Fitting a nanobody to a charged, helical face of a hydrolase

How can a binder cover a surface where charged groups lie among nonpolar ones? The site on this target, a metallo-beta-lactamase-like hydrolase, is largely helical, with loops and a strand alongside. It mixes glutamates, aspartates and a lysine with leucines and aromatic rings. Burying nonpolar groups is generally favorable, whereas stripping water from a charge is costly unless it gains a partner.

Target sequence: MLEYSSIGSGSSGNCHYIGCKNTKILVDAGLSGKKITTNLKDLDIDANTLKGIFITHEHSDHIKGAGILSRKFDIPIFANVKTWCAMKDKLGEIQDKNMKVFENDKTYALDDLIVRPFSTSHDSADSVGFNFYNNKQEKISIATDIGCITENIKKHLYKSKLVVLESNFDSNMLMMGSYPYALKKRVMSETGHLSNEEAAKFCVELVNQGTESILLAHLSKENNFPELAYETSKGILLQNDMIVGQDLKLDVLLRDEASDIYRL

Starting nanobody sequence: EVQLVESGGGLVQAGGSLRLSCAASGFTVGDAFMYWYRQAPGKQRVVVASILPDGRTYYSNSVKGRFTISRDNAKNTVYLQMNSLKPEDTAVYYCARSEFSRGSSTDHWGQGTQVTVSS

Predicted structure:
Amino acid sequence: MLEYSSIGSGSSGNCHYIGCKNTKILVDAGLSGKKITTNLKDLDIDANTLKGIFITHEHSDHIKGAGILSRKFDIPIFANVKTWCAMKDKLGEIQDKNMKVFENDKTYALDDLIVRPFSTSHDSADSVGFNFYNNKQEKISIATDIGCITENIKKHLYKSKLVVLESNFDSNMLMMGSYPYALKKRVMSETGHLSNEEAAKFCVELVNQGTESILLAHLSKENNFPELAYETSKGILLQNDMIVGQDLKLDVLLRDEASDIYRL
Amino acid sequence: EVQLVESGGGLVQAGGSLRLSCAASGFTVGDAFMYWYRQAPGKQRVVVASILPDGRTYYSNSVKGRFTISRDNAKNTVYLQMNSLKPEDTAVYYCARSEFSRGSSTDHWGQGTQVTVSS
Repeated sequence: MLEYSSIGSGSSGNCHYIGCKNTKILVDAGLSGKKITTNLKDLDIDANTLKGIFITHEHSDHIKGAGILSRKFDIPIFANVKTWCAMKDKLGEIQDKNMKVFENDKTYALDDLIVRPFSTSHDSADSVGFNFYNNKQEKISIATDIGCITENIKKHLYKSKLVVLESNFDSNMLMMGSYPYALKKRVMSETGHLSNEEAAKFCVELVNQGTESILLAHLSKENNFPELAYETSKGILLQNDMIVGQDLKLDVLLRDEASDIYRL
Repeated sequence: EVQLVESGGGLVQAGGSLRLSCAASGFTVGDAFMYWYRQAPGKQRVVVASILPDGRTYYSNSVKGRFTISRDNAKNTVYLQMNSLKPEDTAVYYCARSEFSRGSSTDHWGQGTQVTVSS
């Protein structure tokens, strides 16, 4: 058994839940500790059973509640060295036993859950996505806060049954919006965020490579909305002979509420 | 109450043309994500074409270049212009509005209109 739920998703705060038979973890904790705990409880997930919080990168919308959760529930925080260096002063006091380090592209076992972080392209110290495997080698991938689809991202996400993929902005909304020109360029850069159109094109590749479910995530509040992200991907998939509801499941993760639990 | 009423179906020879209409009430088509679907006998209902509020359109490969989805916001109506019709296009055609809730899409359908293309 391998399961996923979004605790919250969007450019203003992110937290993912991954569970298998014996192991439950979070990926990021970008919401308040209270909000995360409340949303976990609504899913019948006991925060006292969490075995770790894995951090993608040090931006506040990914770490806001990590320190509080670690102190309250005695949960280890896992990150690579550069991310620890960038976020250590932002978490408050963390017990030495709960400061865990991983290396990118290495595989780690946490009881019956296998975790593999991989490098991504984002404007941060050393951003990562994650692959998660159960003992049957079924795979869930999380790739949010990415600026472009690199060959490394493709290598790590192919053959995943479920992929959580950034679909941050609509190109038209961003260009017509109120952001200063420099910020628009940063969002569109190779280290910024993935557009709905870029995400949709990659969805086609993922389905060709065996992906059965895609969850669009990390939507911009200013430059996107759920139906637009969904319909852009659905439309591009259609033009590639891929029918949502028949060839794949496609859903959008919402900003401030937990998703349903997705089970492999 | 959302209602969608398709019309304009019928019998046509291969190579011919038809224009389907979908009269909508209970919402504004210009603000909605609108679809045409079709269902051939014994087959699943599949998307044919879509039109987004900003005017972007998407087509299945089986109809691209032959079919055109459009709308008239003043009449609150969506159209499907079908040219160069083939026997494979024989189906019940449904107009639909995408209804998005809780991160997922469900569709509200019309009653459908039959299109039959003879060889």

Every structure and outcome here is a computed prediction, with no laboratory measurement behind it. Numbering is sequential along each chain rather than by an antibody scheme; residues named up to 119 are the binder's, and higher ones are the target's. CDR1, CDR2 and CDR3 are the binder's variable loops, supported by its framework.

Q: Consider p.Tyr58Met in CDR2 with p.Ser104Asp in CDR3. Do they raise, lower or preserve binding?

A: They lower predicted binding sharply, so the starting design stays. There, Tyr58 rests against target Gly235 and Gln239, and Ser104 hydrogen-bonds to target Asp251. The candidate cannot be placed reliably, leaving its contacts unknown. Losing a flat ring could hurt, as could putting one aspartate beside another.

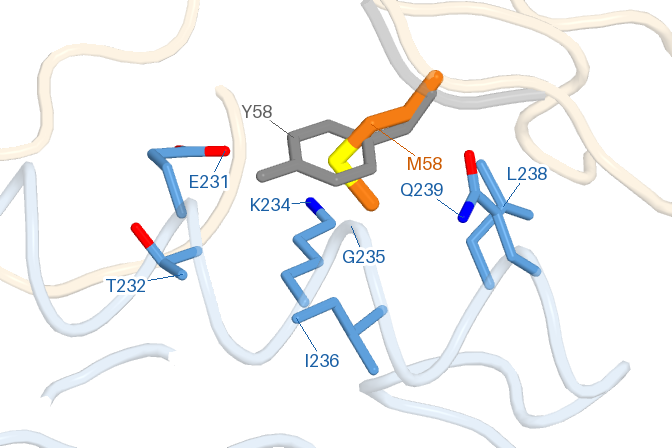
The p.Tyr58Met edit overlaid on the earlier pose, with the old side chain gray, the new one orange, and target residues including Gly235 and Gln239 blue. Dashes in these pictures mark polar contacts in a single prediction; the description keeps to bonds found in a majority of the models.

Q: Only improvements are kept. Does p.Thr57Ser in CDR2 with p.Phe100Met in CDR3 qualify?

A: It qualifies; predicted binding goes up, and both edits carry forward. Met100 lies against target Pro226, Glu227, Tyr230 and Val252, just as phenylalanine does, while either residue at 57 only grazes target Gln239. Binder Arg45 loses its backbone hydrogen bond to target Gln246. Flexible methionine may fit the patch more comfortably, but the contacts do not explain the gain.

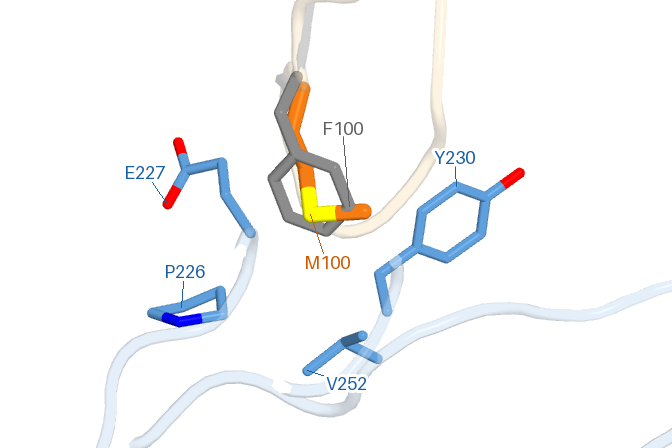
The p.Phe100Met edit beside target Pro226, Glu227, Tyr230 and Val252.

Q: Is p.Tyr35Arg in CDR1 with p.Leu52Val in CDR2 likely to harm binding?

A: Yes, it is predicted to be very harmful, and is dropped. Tyr35 hydrogen-bonds to target Glu231 and Lys234. Arginine forms a salt bridge with the glutamate but brings positive charge close to the lysine. Meanwhile, the shorter Val52 hardly reaches Glu231, which leucine packs against. Repulsion and looser packing may both contribute.

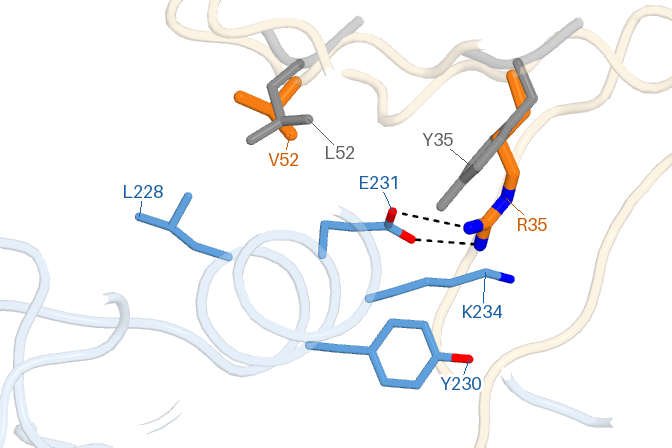
The p.Tyr35Arg and p.Leu52Val edits near target Leu228, Tyr230, Glu231 and Lys234.

Q: After p.Arg56Ser in CDR2, does the binder attach better than before?

A: No, it is predicted to attach far less well, so arginine stays. Arg56 forms a salt bridge with Asp170 in a target loop, and with serine no dependable binding arrangement emerges. As the only edit, it accounts for the loss, probably because serine has neither the reach nor the charge for that pairing.

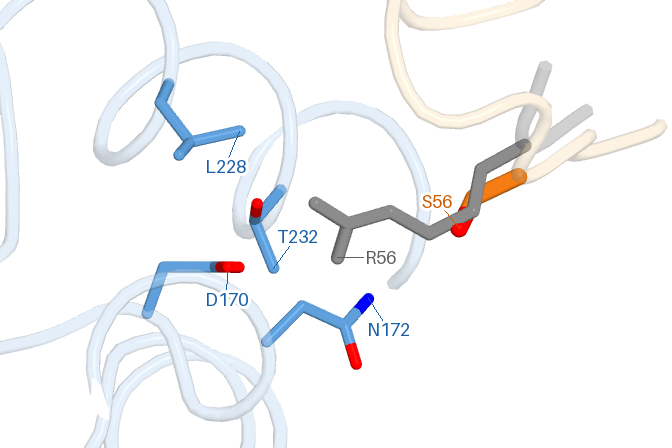
The p.Arg56Ser edit near target Asp170, Asn172, Leu228 and Thr232.

Q: Do p.Met100Phe and p.Ser105Gly, both in CDR3, improve binding, or are they a liability?

A: Neither; the prediction is about neutral, and they are not adopted. Phe100 covers the same patch as methionine, while Gly105 gives up most of serine's contact with target Tyr230. Hydrogen bonds from binder Tyr37 to target Lys234 and from the Tyr59 backbone to target Gln239 also disappear. Since phenylalanine returns without evident cost, methionine cannot safely be credited with the earlier gain.

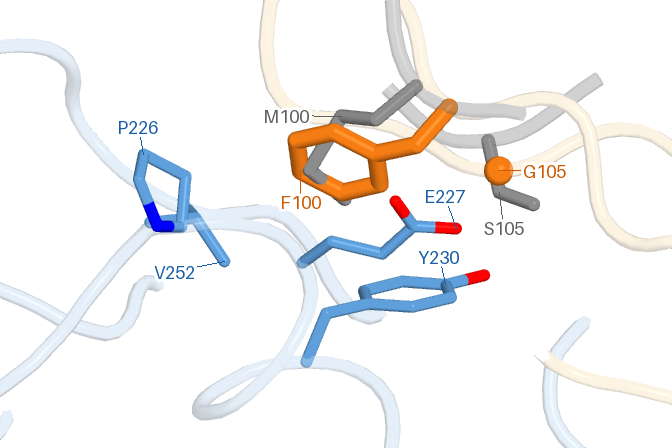
The p.Met100Phe and p.Ser105Gly edits beside target Pro226, Glu227, Tyr230 and Val252.

Q: Consider p.Ser57Arg and p.Tyr58Leu in CDR2. Does binding rise, fall or hold?

A: Predicted binding falls steeply, and neither edit is kept. Ser57 only brushes target Gln239, whereas Tyr58 lies on Gly235 and Gln239; where the replacements sit is uncertain. A helical glycine leaves a shallow surface that may suit a ring better than branched leucine, although the bulky new arginine could also interfere.

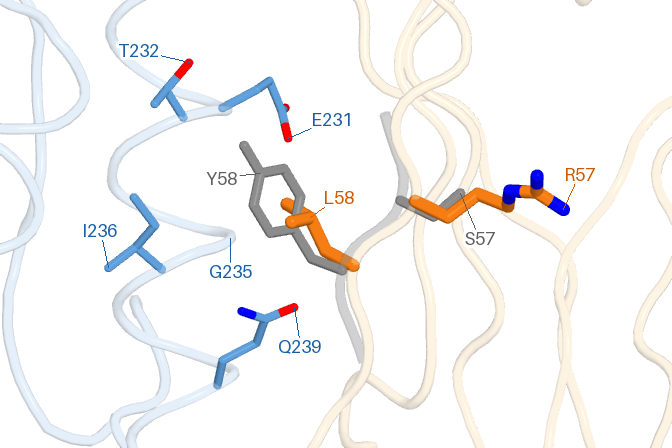
The p.Tyr58Leu and p.Ser57Arg edits overlaid on the earlier pose, near target Gly235, Ile236 and Gln239.

Q: If a candidate must improve binding to be kept, does p.Ser98Phe with p.Ser105Glu in CDR3 qualify?

A: It does not; computed binding goes far down. In the best design so far, Ser98 hydrogen-bonds to target Glu231 and Ser105 sits against target Tyr230. The candidate has no trustworthy placement. Phenylalanine lacks the hydroxyl and may crowd the interface, while glutamate adds negative charge near an already acidic surface.

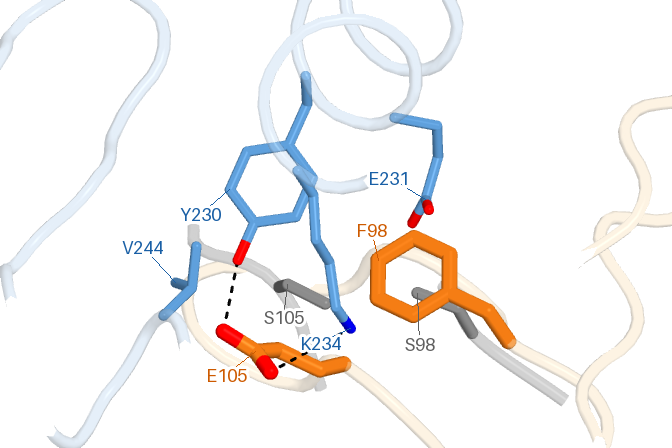
The p.Ser98Phe and p.Ser105Glu edits near target Tyr230, Glu231 and Lys234.

Q: Is p.Leu52Phe in CDR2 likely to be harmful?

A: No, it is predicted to be beneficial, and joins the best design so far. Leucine packs against target Glu231, while phenylalanine extends that contact to Leu228 and Thr232. The broader ring plausibly helps by covering neighboring turns of the helix. Elsewhere, binder Arg102 gains a salt bridge with target Asp260, and the Tyr59 backbone loses its hydrogen bond to Gln239.

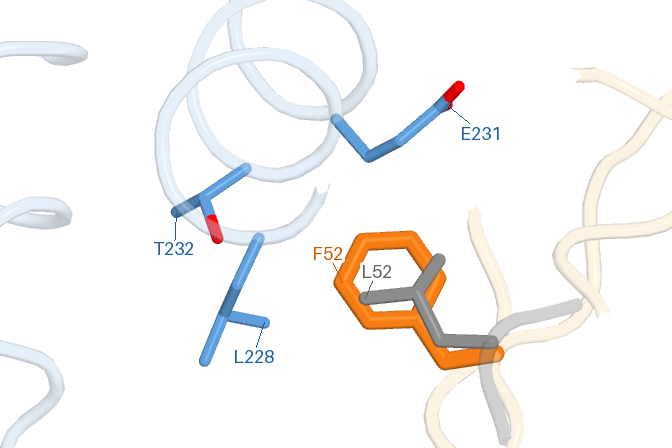
The p.Leu52Phe edit beside target Leu228, Glu231 and Thr232.

Q: After p.Arg56Lys, p.Tyr58Ala and p.Tyr59His in CDR2, plus p.Met100Arg in CDR3, does the binder attach better?

A: No, modelled attachment is much weaker, and all are discarded. The edits alter Arg56, here paired with target Asp170 and Glu197, remove the ring over Gly235, and put a charge where Met100 meets the Pro226 and Val252 patch. Tyr59 has little contact to lose. With no reliable structure for the candidate, the damage cannot be apportioned.

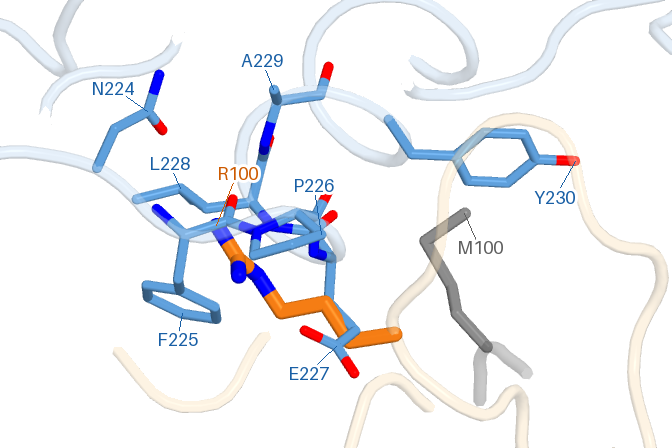
The p.Met100Arg edit overlaid on the earlier pose, near target Pro226, Glu227 and Tyr230.

Q: Do p.Tyr35Asp in CDR1, p.Ser57Thr and p.Tyr58Phe in CDR2, and p.Asp107Leu in CDR3 together improve binding, or are they a liability?

A: They improve predicted binding, and all carry forward. Asp35 trades tyrosine's packing and its hydrogen bond to target Glu231 for a salt bridge with Lys234, despite lying near Glu231's like charge. Phe58 still rests on target Gly235 and Gln239, position 57 remains marginal, and neither residue at 107 touches the target consistently. The Met100 backbone gains a hydrogen bond to target Glu227, while the Arg102 bridge to Asp260 disappears. Pairing with the lysine is a plausible explanation, but this candidate does not isolate it.

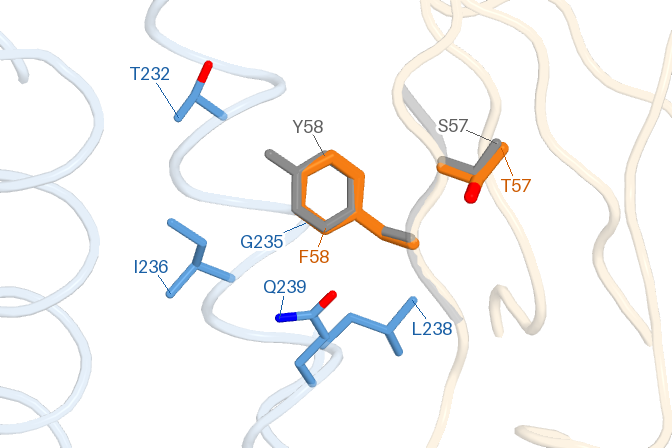
The p.Tyr58Phe and p.Ser57Thr edits near target Gly235, Leu238 and Gln239.

Q: Consider p.Tyr59Arg in CDR2 with p.Gly103Phe in CDR3. Do they raise, lower or preserve binding?

A: They lower predicted binding and are set aside. Gly103 makes a backbone-to-backbone hydrogen bond with Val252 in a target strand; Phe103 loses it and merely skims Leu254. The hydrogen bonds from binder Met100 to Glu227 and Ser104 to Asp251 also go, as does the contact of binder Gln44 with Gln246. Position 59 stays peripheral, suggesting that the loop depends on glycine's small size or flexibility to meet the strand.

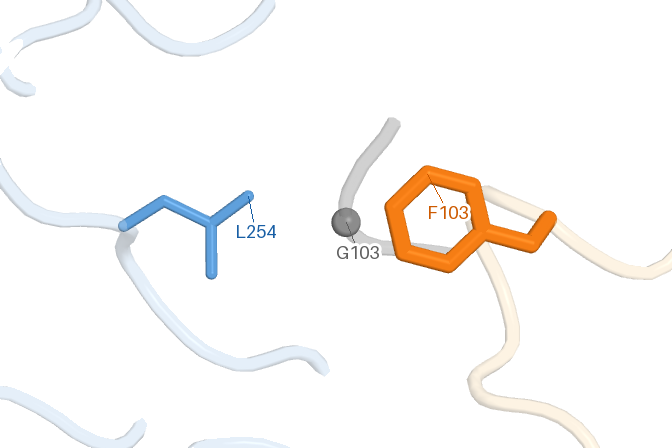
The p.Gly103Phe edit near target Leu254, with the old binder overlaid on the new pose.

Q: Do p.Arg56Asn and p.Thr57Ile in CDR2, with p.Gly103Glu and p.Ser104Gly in CDR3, qualify as an improvement?

A: They do not; expected binding drops greatly, and the best design so far stands. The replacements' contacts cannot be established. Thr57 contributes little contact, but Arg56 pairs with target Asp170, Gly103 bonds to Val252, and Ser104 bonds to Asp251. Losing the arginine might suffice, given the result for serine there.

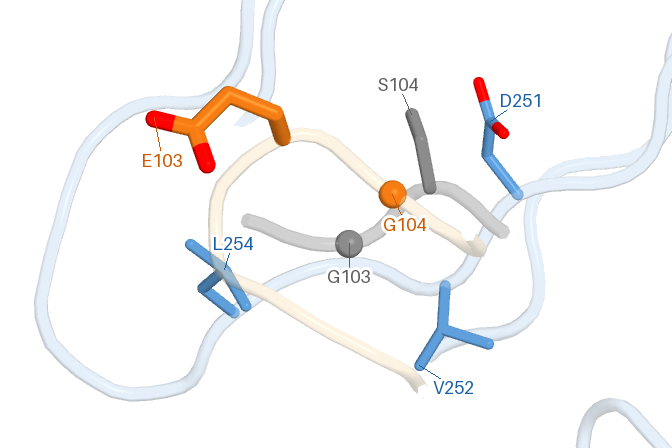
The p.Gly103Glu and p.Ser104Gly edits overlaid on the earlier pose, near target Asp251, Val252 and Leu254.

Q: Is p.Phe33Ser in CDR1 with p.Tyr59Trp in CDR2 likely to harm binding?

A: Yes, the predicted harm is large, and both are dropped. Phe33 spreads across target Phe225, Glu227, Leu228 and Glu231; serine keeps only Glu231, though it adds a hydrogen bond there. Binder Phe52 also loses Leu228, and the Met100 backbone bond disappears. New contacts from binder Val47, Asn61 and Arg102 do not compensate. Trp59 stays at the margin like tyrosine, so the missing ring at 33 is the likelier cause.

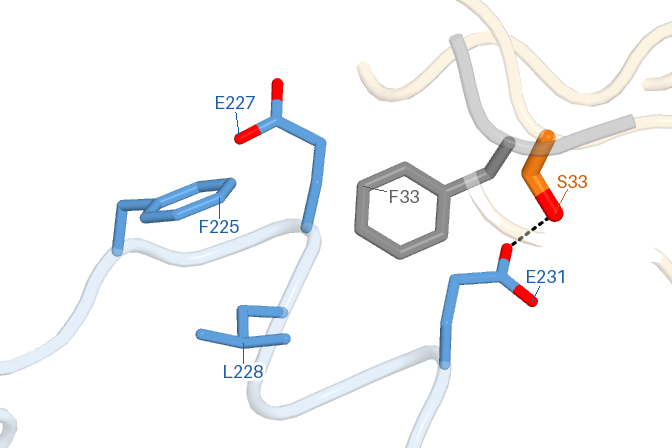
The p.Phe33Ser edit beside target Phe225, Glu227, Leu228 and Glu231.

Q: After p.Phe52Trp in CDR2 and p.Ser104Ile in CDR3, does the binder attach better?

A: No, it is predicted to attach less well, and neither edit is retained. Trp52 meets target Leu228, Glu231 and Thr232 as phenylalanine does. Ile104 loses serine's hydrogen bond and only grazes target Asp251 and Asp260. Binder Arg102 regains its bridge to Asp260, but the Met100 backbone bond to Glu227 goes. The lost hydrogen bonds may explain the decline, though the larger ring could share responsibility.

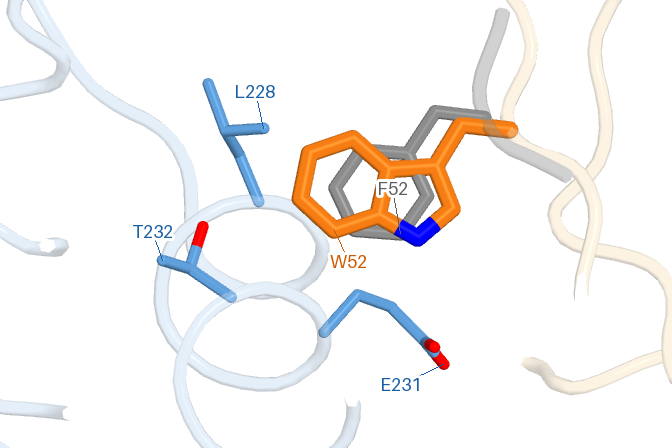
The p.Phe52Trp edit beside target Leu228, Glu231 and Thr232.

Q: Does p.Phe58Tyr in CDR2 improve binding, or is it a liability?

A: Neither; computed binding is about the same, so phenylalanine stays. Tyrosine keeps the contacts with target Gly235 and Gln239 and adds Ile236. The hydroxyl appears to matter little, which suggests that the earlier gain accompanying p.Tyr58Phe comes from among its companion edits.

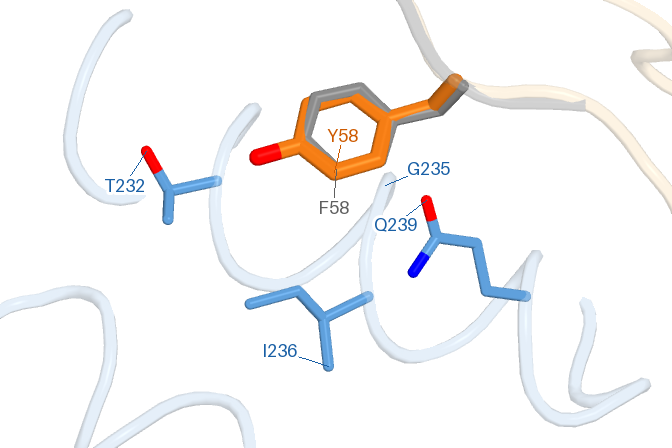
The p.Phe58Tyr edit near target Thr232, Gly235, Ile236 and Gln239.

Q: Consider p.Glu99Asp in CDR3. Does it raise, lower or preserve binding?

A: It roughly preserves predicted binding and is not adopted. Glu99 scarcely meets target Glu227, whereas Asp99 puts its negative charge close to it, and the Met100 backbone bond to that glutamate is lost. Both changes look unfavorable, so the contacts do not explain the even result.

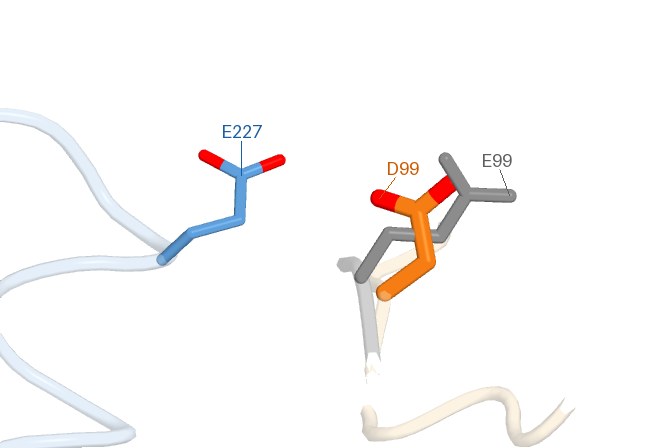
The p.Glu99Asp edit beside target Glu227.

Q: With only improvements kept, does p.Tyr59Phe in CDR2 qualify?

A: It does not; predicted binding is essentially flat. Either ring makes only glancing contact with target Leu238 and Gln239, so the hydroxyl probably has little work to do at the interface.

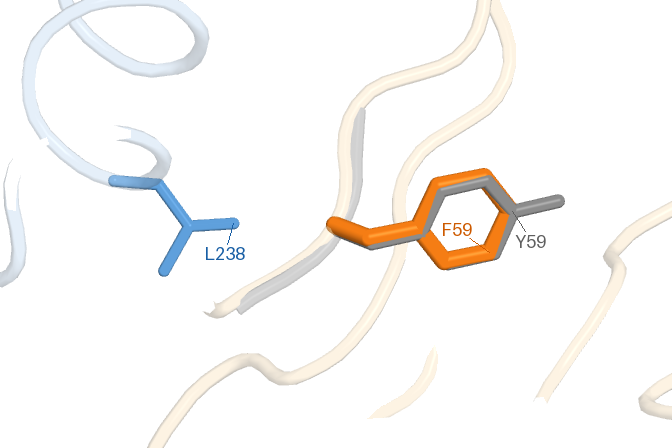
The p.Tyr59Phe edit beside target Leu238.

The best design overall carries p.Tyr35Asp, p.Leu52Phe, p.Tyr58Phe, p.Phe100Met and p.Asp107Leu, with position 57 back at threonine. It is predicted to bind far better than the starting nanobody, and its interface is modelled with confidence.

Final sequence: EVQLVESGGGLVQAGGSLRLSCAASGFTVGDAFMDWYRQAPGKQRVVVASIFPDGRTFYSNSVKGRFTISRDNAKNTVYLQMNSLKPEDTAVYYCARSEMSRGSSTLHWGQGTQVTVSS

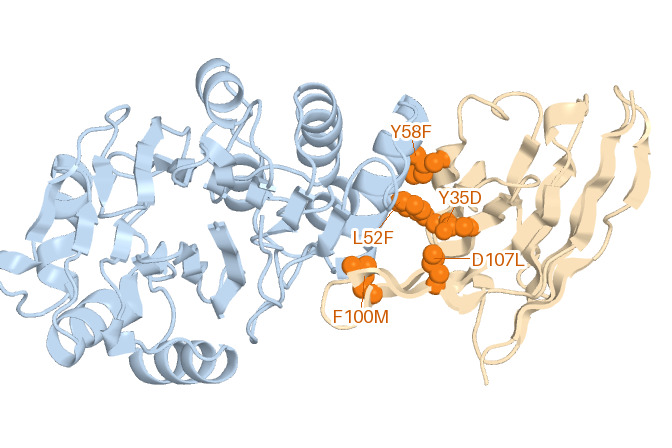
The whole final complex, with the target pale blue, the binder pale orange, and side chains that differ from the start shown as orange spheres.

For this target, the predictions favor a binder that lays nonpolar side chains along the helical face: Phe33 over target Phe225 and Leu228, Phe52 across Leu228, Glu231 and Thr232, and phenylalanine or tyrosine at 58 over Gly235. Methionine at 100, or apparently phenylalanine, suits the patch around target Pro226 and Val252. The binder's framework adds contacts, including Tyr37, Val47 and Asn61, that no edit tests.

Among polar contacts, the clearest preference is for Arg56 opposite target Asp170. On the less direct evidence of combined edits, the predictions also favor Asp35 near target Lys234, small hydrogen-bonding serines at 98 and 104 for Glu231 and Asp251, and Gly103 against the strand at Val252. They disfavor removing the rings at 33 or 58, replacing Arg56, adding bulk at 98 or 103, and introducing arginine at 35 or aspartate at 104. Conservative edits at 59 and 99 are expected to change little.